User: This antibody Fv is designed against ErpA, an iron-sulfur cluster insertion protein from Buchnera aphidicola.

Target: MYNIKLTKNSIKKILKITNKKLYFRIYIIGGGCNGFKYNFKIEKKIKKNDIIIKKNNIKMLIDHISIKYIKNGKIDYLENLEGSKFVVNNPNAKTTCSCGISFST

Starting design: VH: QVQLQESGAEVMKPGASVKISCKATGYTYEVYYDEWMKQRPGGGLEYIGEIENKDLETYYNEKFKGKATFTADTSSNTAYMQLSSLTSEDSAVYYCARTENRNQYWGQGTTLTVSS VL: DIELTQSPATLSVTPGDSVSLSCRASQSVFNALHWYQQKSHEPPRLLIKYADERVSGIPSRFSGSGSGTDFTLSINSVETEDFGMYFCGQTEDHPTTFGGGTKLEIK

How does it sit?

Model: Every structure and binding effect here is computed, not measured. H: and L: mark the binder's heavy and light chains, each numbered sequentially; unprefixed residues are the target's.

Heavy-chain glutamates form salt bridges with Lys45, Lys48 and Lys59, while H:Arg102 lies along Asn49, Asp50 and Ile51. The light chain meets Asn49, His64 and the helical Ile65. The best design so far serves as the reference.

User: Would methionine in place of L:Phe30 and asparagine in place of L:Tyr50 improve the binder?

Model: Probably not; it looks far worse. L:Phe30 packs against Ile65, and L:Tyr50 hydrogen-bonds to Asn49 and rests on His64. Without both rings, no reliable pose emerges.

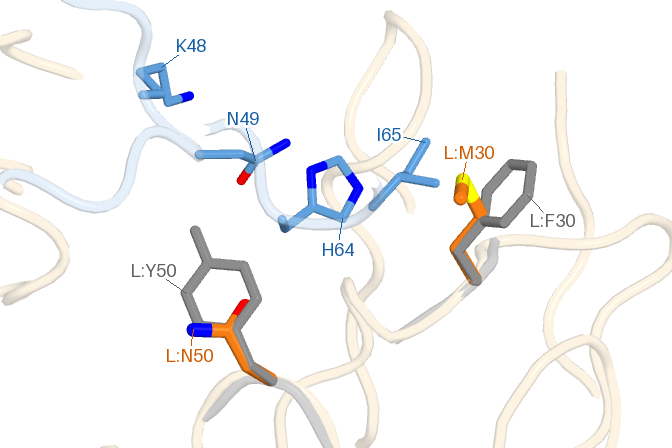
L:Asn50 and L:Met30 overlaid on the reference pose near Asn49, His64 and Ile65, with old side chains gray, new ones orange and target residues blue. The close-ups each come from a single predicted structure, whose polar contacts are dashed; a bond that most other predictions lack is treated as absent in the text.

User: With asparagine in place of H:Asp55 and glycine in place of L:Phe30, should binding rise, hold or fall?

Model: It is likely to fall. H:Asp55 only grazes Lys45, and neither new residue holds a steady contact. Ile65 loses its aromatic partner and H:Tyr33 its bond to the Ile46 backbone, which new contacts elsewhere apparently cannot offset.

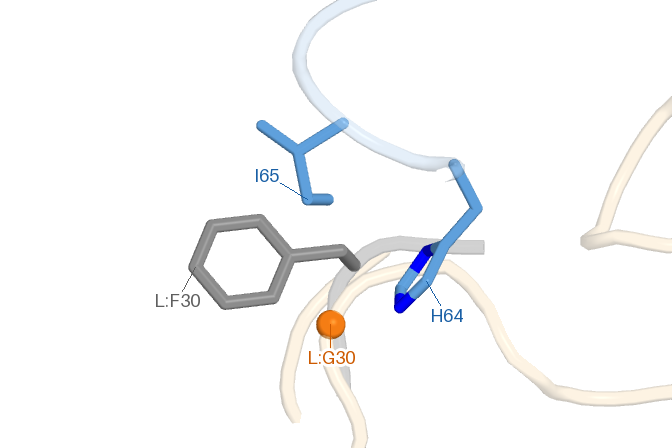
Glycine in place of L:Phe30, with His64 and Ile65.

User: Any penalty from glycine in place of H:Arg102 and leucine in place of L:Tyr50?

Model: Yes, a large predicted penalty. Both original side chains touch Asn49, so this may strip that loop of support from two sides. The mutant's placement is uncertain.

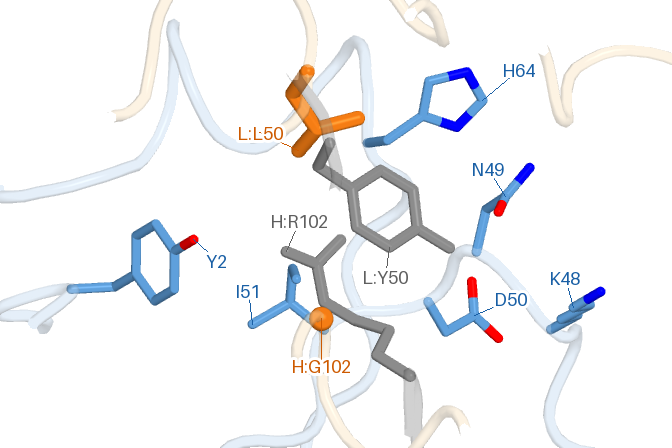
H:Gly102 and L:Leu50, with Asn49, Asp50, Ile51 and His64.

User: Do lysine in place of H:Glu57 and aspartate in place of L:Glu92 strengthen binding?

Model: No, predicted binding gets much weaker, with no dependable pose. H:Glu57 pairs with Lys45, which a lysine would presumably repel. The shorter aspartate might also strain L:Glu92's hydrogen bond to His64.

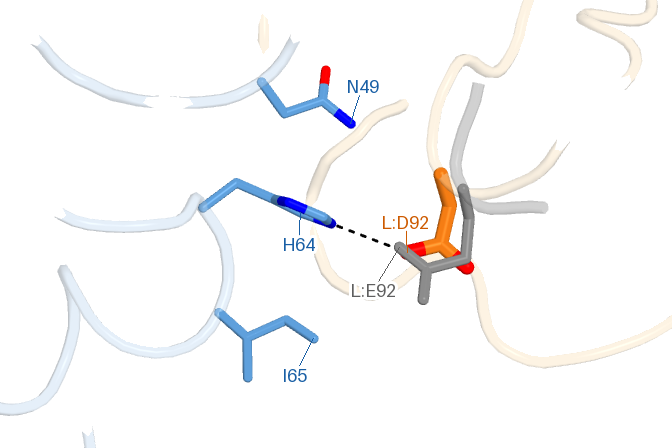
Aspartate in place of L:Glu92, with Asn49, His64 and Ile65.

User: Would phenylalanine in place of H:Tyr33 and glutamine in place of L:Glu92 make it better?

Model: Probably, yes, and this becomes the reference. H:Phe33 gives up the hydroxyl's bond to the Ile46 backbone but packs against Lys47 as well as Lys48, whose long carbon stems suit a ring. L:Gln92 keeps the His64 bond without a charge. Either substitution could carry the gain.

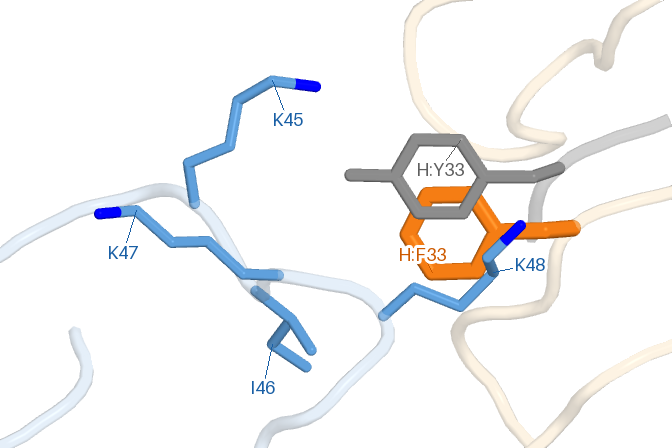
Phenylalanine in place of H:Tyr33, with Ile46, Lys47 and Lys48.

User: What is expected from valine in place of H:Thr99 and tryptophan in place of H:Asn101?

Model: A large loss of binding. In the reference, H:Thr99 touches Lys48 and H:Asn101 hydrogen-bonds to the Ile52 backbone. Tryptophan may be too bulky there, though the mutant's pose is too uncertain to tell.

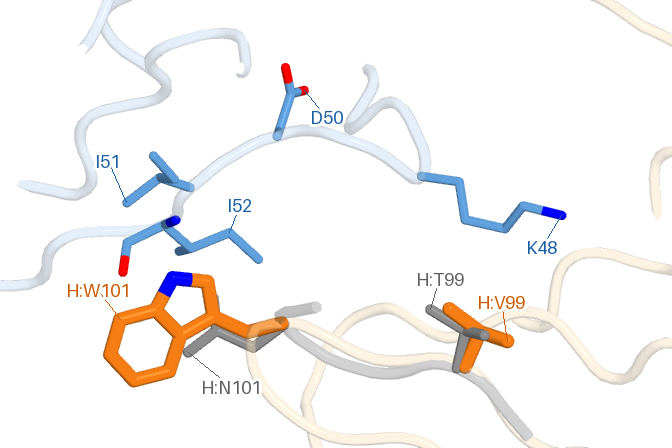
H:Trp101 and H:Val99 overlaid on the reference pose near Lys48 and Ile52.

User: Is there a cost to aspartate in place of L:Phe30 and serine in place of L:Tyr50?

Model: Yes, a heavy predicted cost, and no convincing pose. Small polar side chains probably cannot cover Ile65, Asn49 and His64 as the rings do.

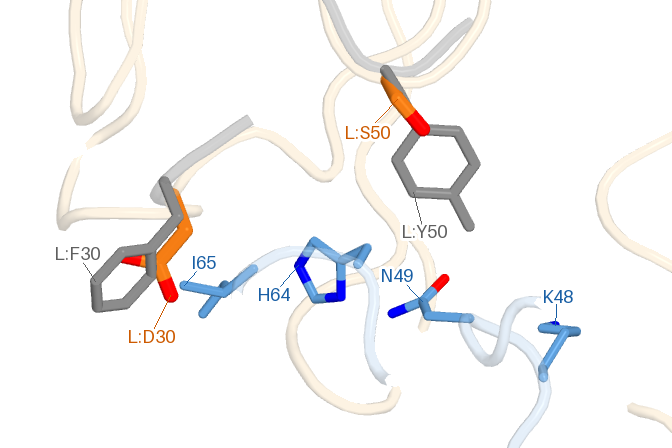
L:Ser50 and L:Asp30, with Asn49, His64 and Ile65.

User: Is binding stronger with aspartate in place of H:Glu30 and serine in place of H:Thr99?

Model: No, predicted binding stays about the same, so the reference stands. H:Asp30 loses the hydrogen bond to Tyr23 but keeps the Lys59 salt bridge, and H:Ser99 still touches Lys48. Preserving the chemistry seems sufficient here.

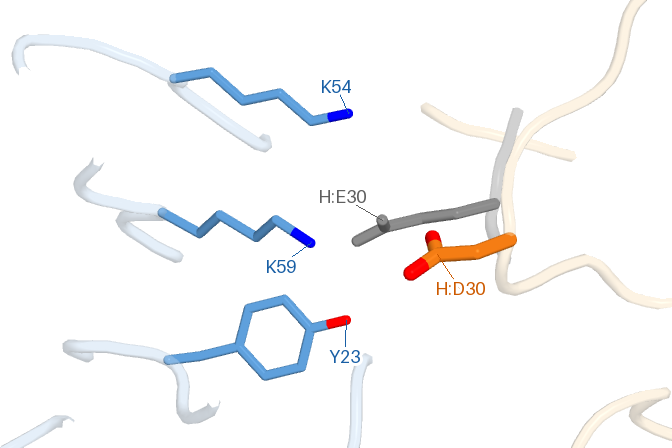
Aspartate in place of H:Glu30, with Tyr23, Lys54 and Lys59.

User: Would methionine in place of H:Arg102 and asparagine in place of L:Gln92 help?

Model: Probably not; it looks worse. L:Asn92 still bonds to His64. Methionine keeps arginine's packing on Asp50 and Ile51 but misses Asn49 and lacks the positive charge, either of which may matter.

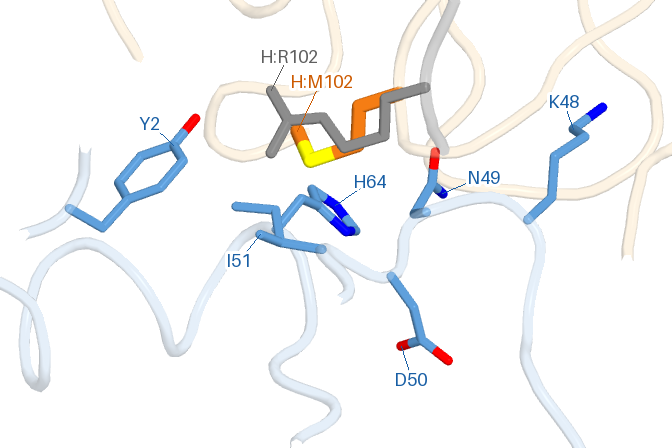
Methionine in place of H:Arg102, with Asn49, Asp50 and Ile51.

User: Does glutamine in place of H:Lys54, with histidine in place of L:Glu53, gain, keep or lose binding?

Model: It likely gains binding, and becomes the reference. H:Gln54 trades a hydrogen bond to Tyr23 for one to the Lys44 backbone and packs on Lys45, while H:Glu30 gains a salt bridge to the target's Lys54. Removing a positive charge beside these lysines plausibly helps. L:Glu53 only brushes Tyr2 and L:His53 has no steady contact, but its contribution cannot be separated.

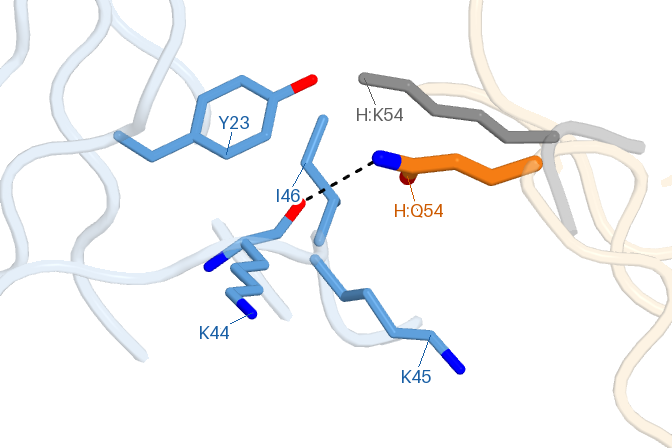
Glutamine in place of H:Lys54, with Tyr23, Lys44 and Lys45.

User: Any penalty for proline in place of H:Arg102 and tryptophan in place of L:Phe30?

Model: Yes, a steep one in the prediction. Tryptophan still packs on Ile65, but proline loses arginine's hold on Asn49 through Ile51 and may distort its own loop. H:Tyr47 also loses a hydrogen bond to Lys48.

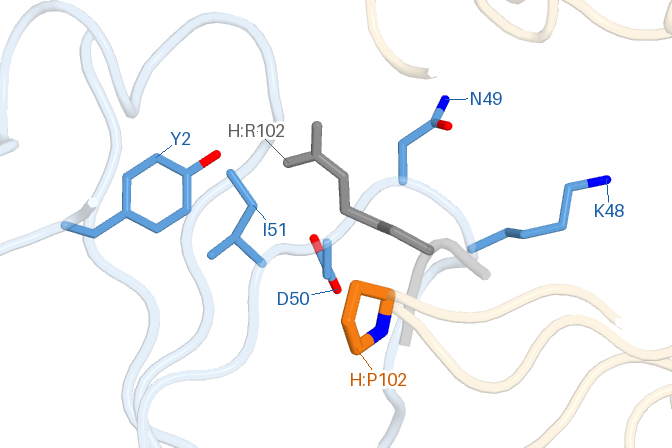
Proline in place of H:Arg102, with Asn49, Asp50 and Ile51.

User: Do glutamate in place of H:Val31 and isoleucine in place of L:Asn31 tighten binding?

Model: No, modelled binding is about level, and neither is kept. H:Glu31 retains valine's Ile46 contact and adds Ile52, a hydrogen bond to Tyr23 and a salt bridge to Lys54. L:Ile31 packs on His64, which asparagine only skims. The contacts don't explain the lack of gain.

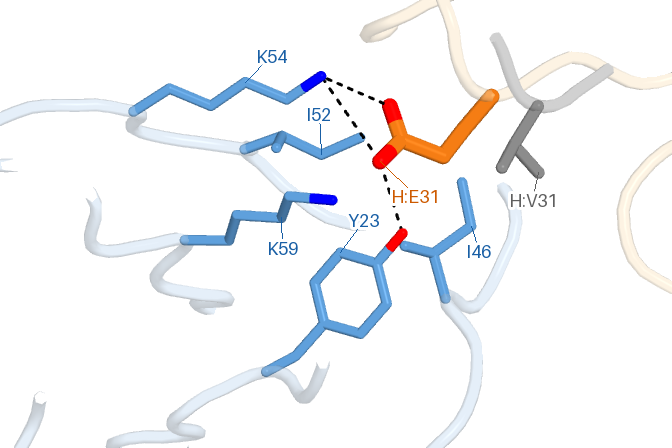
Glutamate in place of H:Val31, with Tyr23, Ile46, Ile52 and Lys54.

User: Would isoleucine in place of H:Tyr29 and tryptophan in place of H:Asn101 be an improvement?

Model: Probably not; it looks far worse and has no trustworthy pose. H:Tyr29 covers Ile52 and Lys54, while H:Asn101 hardly reaches Ile52 in this reference. Both mutants with this tryptophan fare badly, suggesting crowding without isolating it.

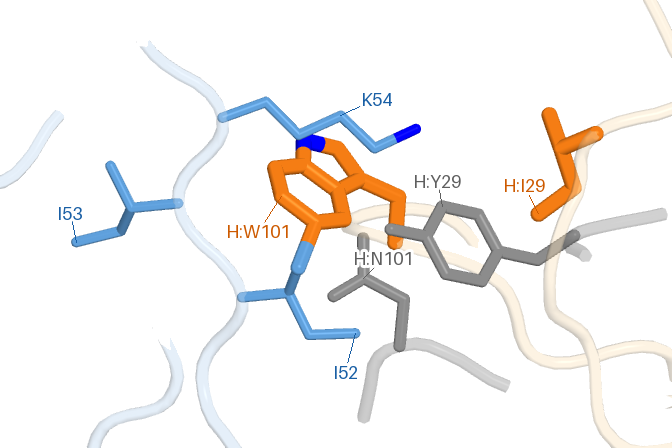
H:Trp101 and H:Ile29, with Ile52 and Lys54.

User: Which way should binding go with phenylalanine in place of H:Asp55 and leucine in place of L:Tyr50?

Model: Likely sharply down. H:Phe55 still touches Lys45 but cannot form the salt bridge that aspartate now makes, and H:Glu52 loses its bridge there too. L:Leu50 gives up Asn49 and scarcely meets His64.

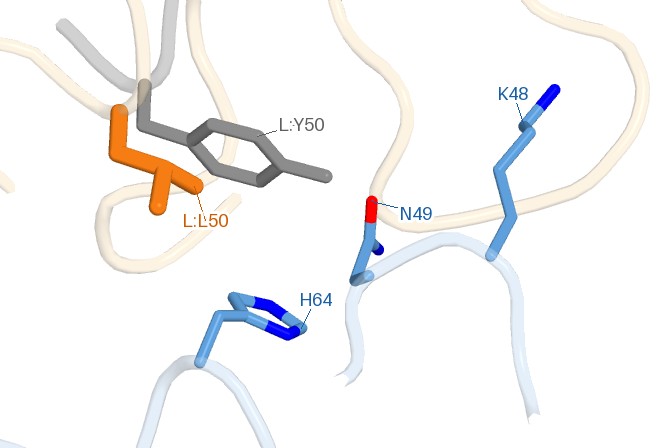
Leucine in place of L:Tyr50, with Lys48, Asn49 and His64.

User: Any cost from leucine in place of H:Glu52 and isoleucine in place of L:Tyr50?

Model: Yes, a large computed cost. H:Leu52 exchanges the Lys45 salt bridge for packing on Ile46. L:Ile50 loses Asn49 and only grazes His64, suggesting that hydrophobicity cannot replace tyrosine's reach and hydroxyl.

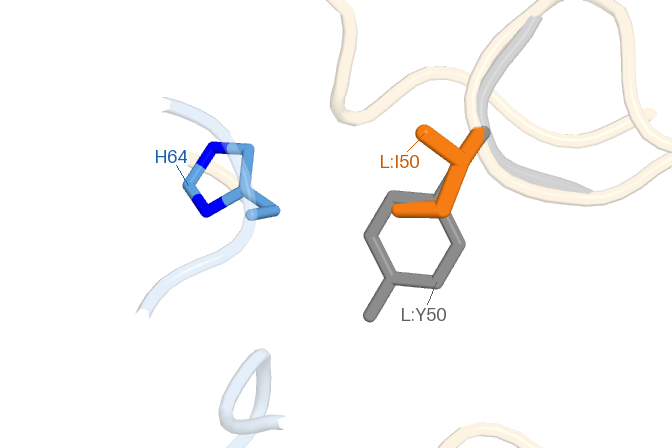
Isoleucine in place of L:Tyr50 near His64, with the reference overlaid on the mutant's pose.

User: Do tyrosine in place of H:Arg102 and asparagine in place of L:Phe30 strengthen binding?

Model: No, it is predicted to weaken greatly. H:Tyr102 keeps Ile51 and reaches His64 but leaves Asn49 and Asp50. L:Asn30 still touches Ile65, though an amide is probably a poor partner for that hydrophobic side chain.

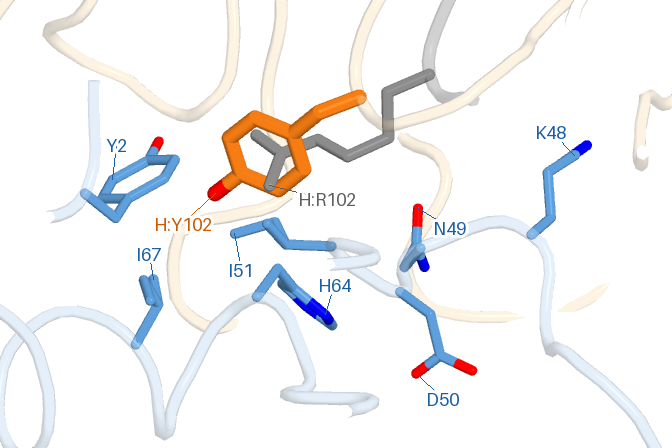
Tyrosine in place of H:Arg102, with Asn49, Asp50, Ile51 and His64.

User: Which design comes out best?

Model: The one carrying H:Phe33, H:Gln54, L:His53 and L:Gln92: VH: QVQLQESGAEVMKPGASVKISCKATGYTYEVYFDEWMKQRPGGGLEYIGEIENQDLETYYNEKFKGKATFTADTSSNTAYMQLSSLTSEDSAVYYCARTENRNQYWGQGTTLTVSS VL: DIELTQSPATLSVTPGDSVSLSCRASQSVFNALHWYQQKSHEPPRLLIKYADHRVSGIPSRFSGSGSGTDFTLSINSVETEDFGMYFCGQTQDHPTTFGGGTKLEIK

Its predicted binding is far better than the starting design's, with moderate confidence in the interface.

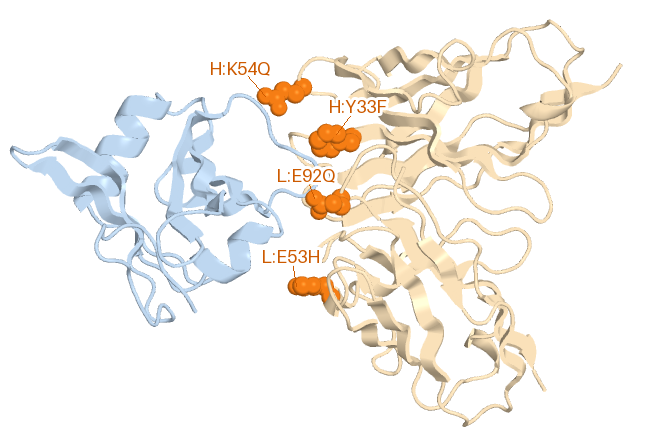
The whole final complex, target pale blue and binder pale orange, with side chains that differ from the start as orange spheres.

User: What does this target want from a binder?

Model: The predictions favor an acidic heavy-chain face against its lysines: H:Glu52, H:Asp55 and H:Glu57 at Lys45, H:Glu35 and H:Glu50 at Lys48, and a carboxylate at H:30 for Lys59. They also favor phenylalanine at H:33 against Lys47 and Lys48, and neutral glutamines at H:54 and L:92 for hydrogen bonds to the Lys44 backbone and His64.

L:Tyr50 at Asn49 and His64, L:Phe30 at Ile65, and H:Arg102 along Asn49 through Ile51 look worth preserving, since every mutant replacing one is predicted to bind less well. The predictions also discourage tryptophan at H:101 and removing or reversing the negative charges around Lys45. Because all substitutions come in pairs, each single-position preference remains an inference.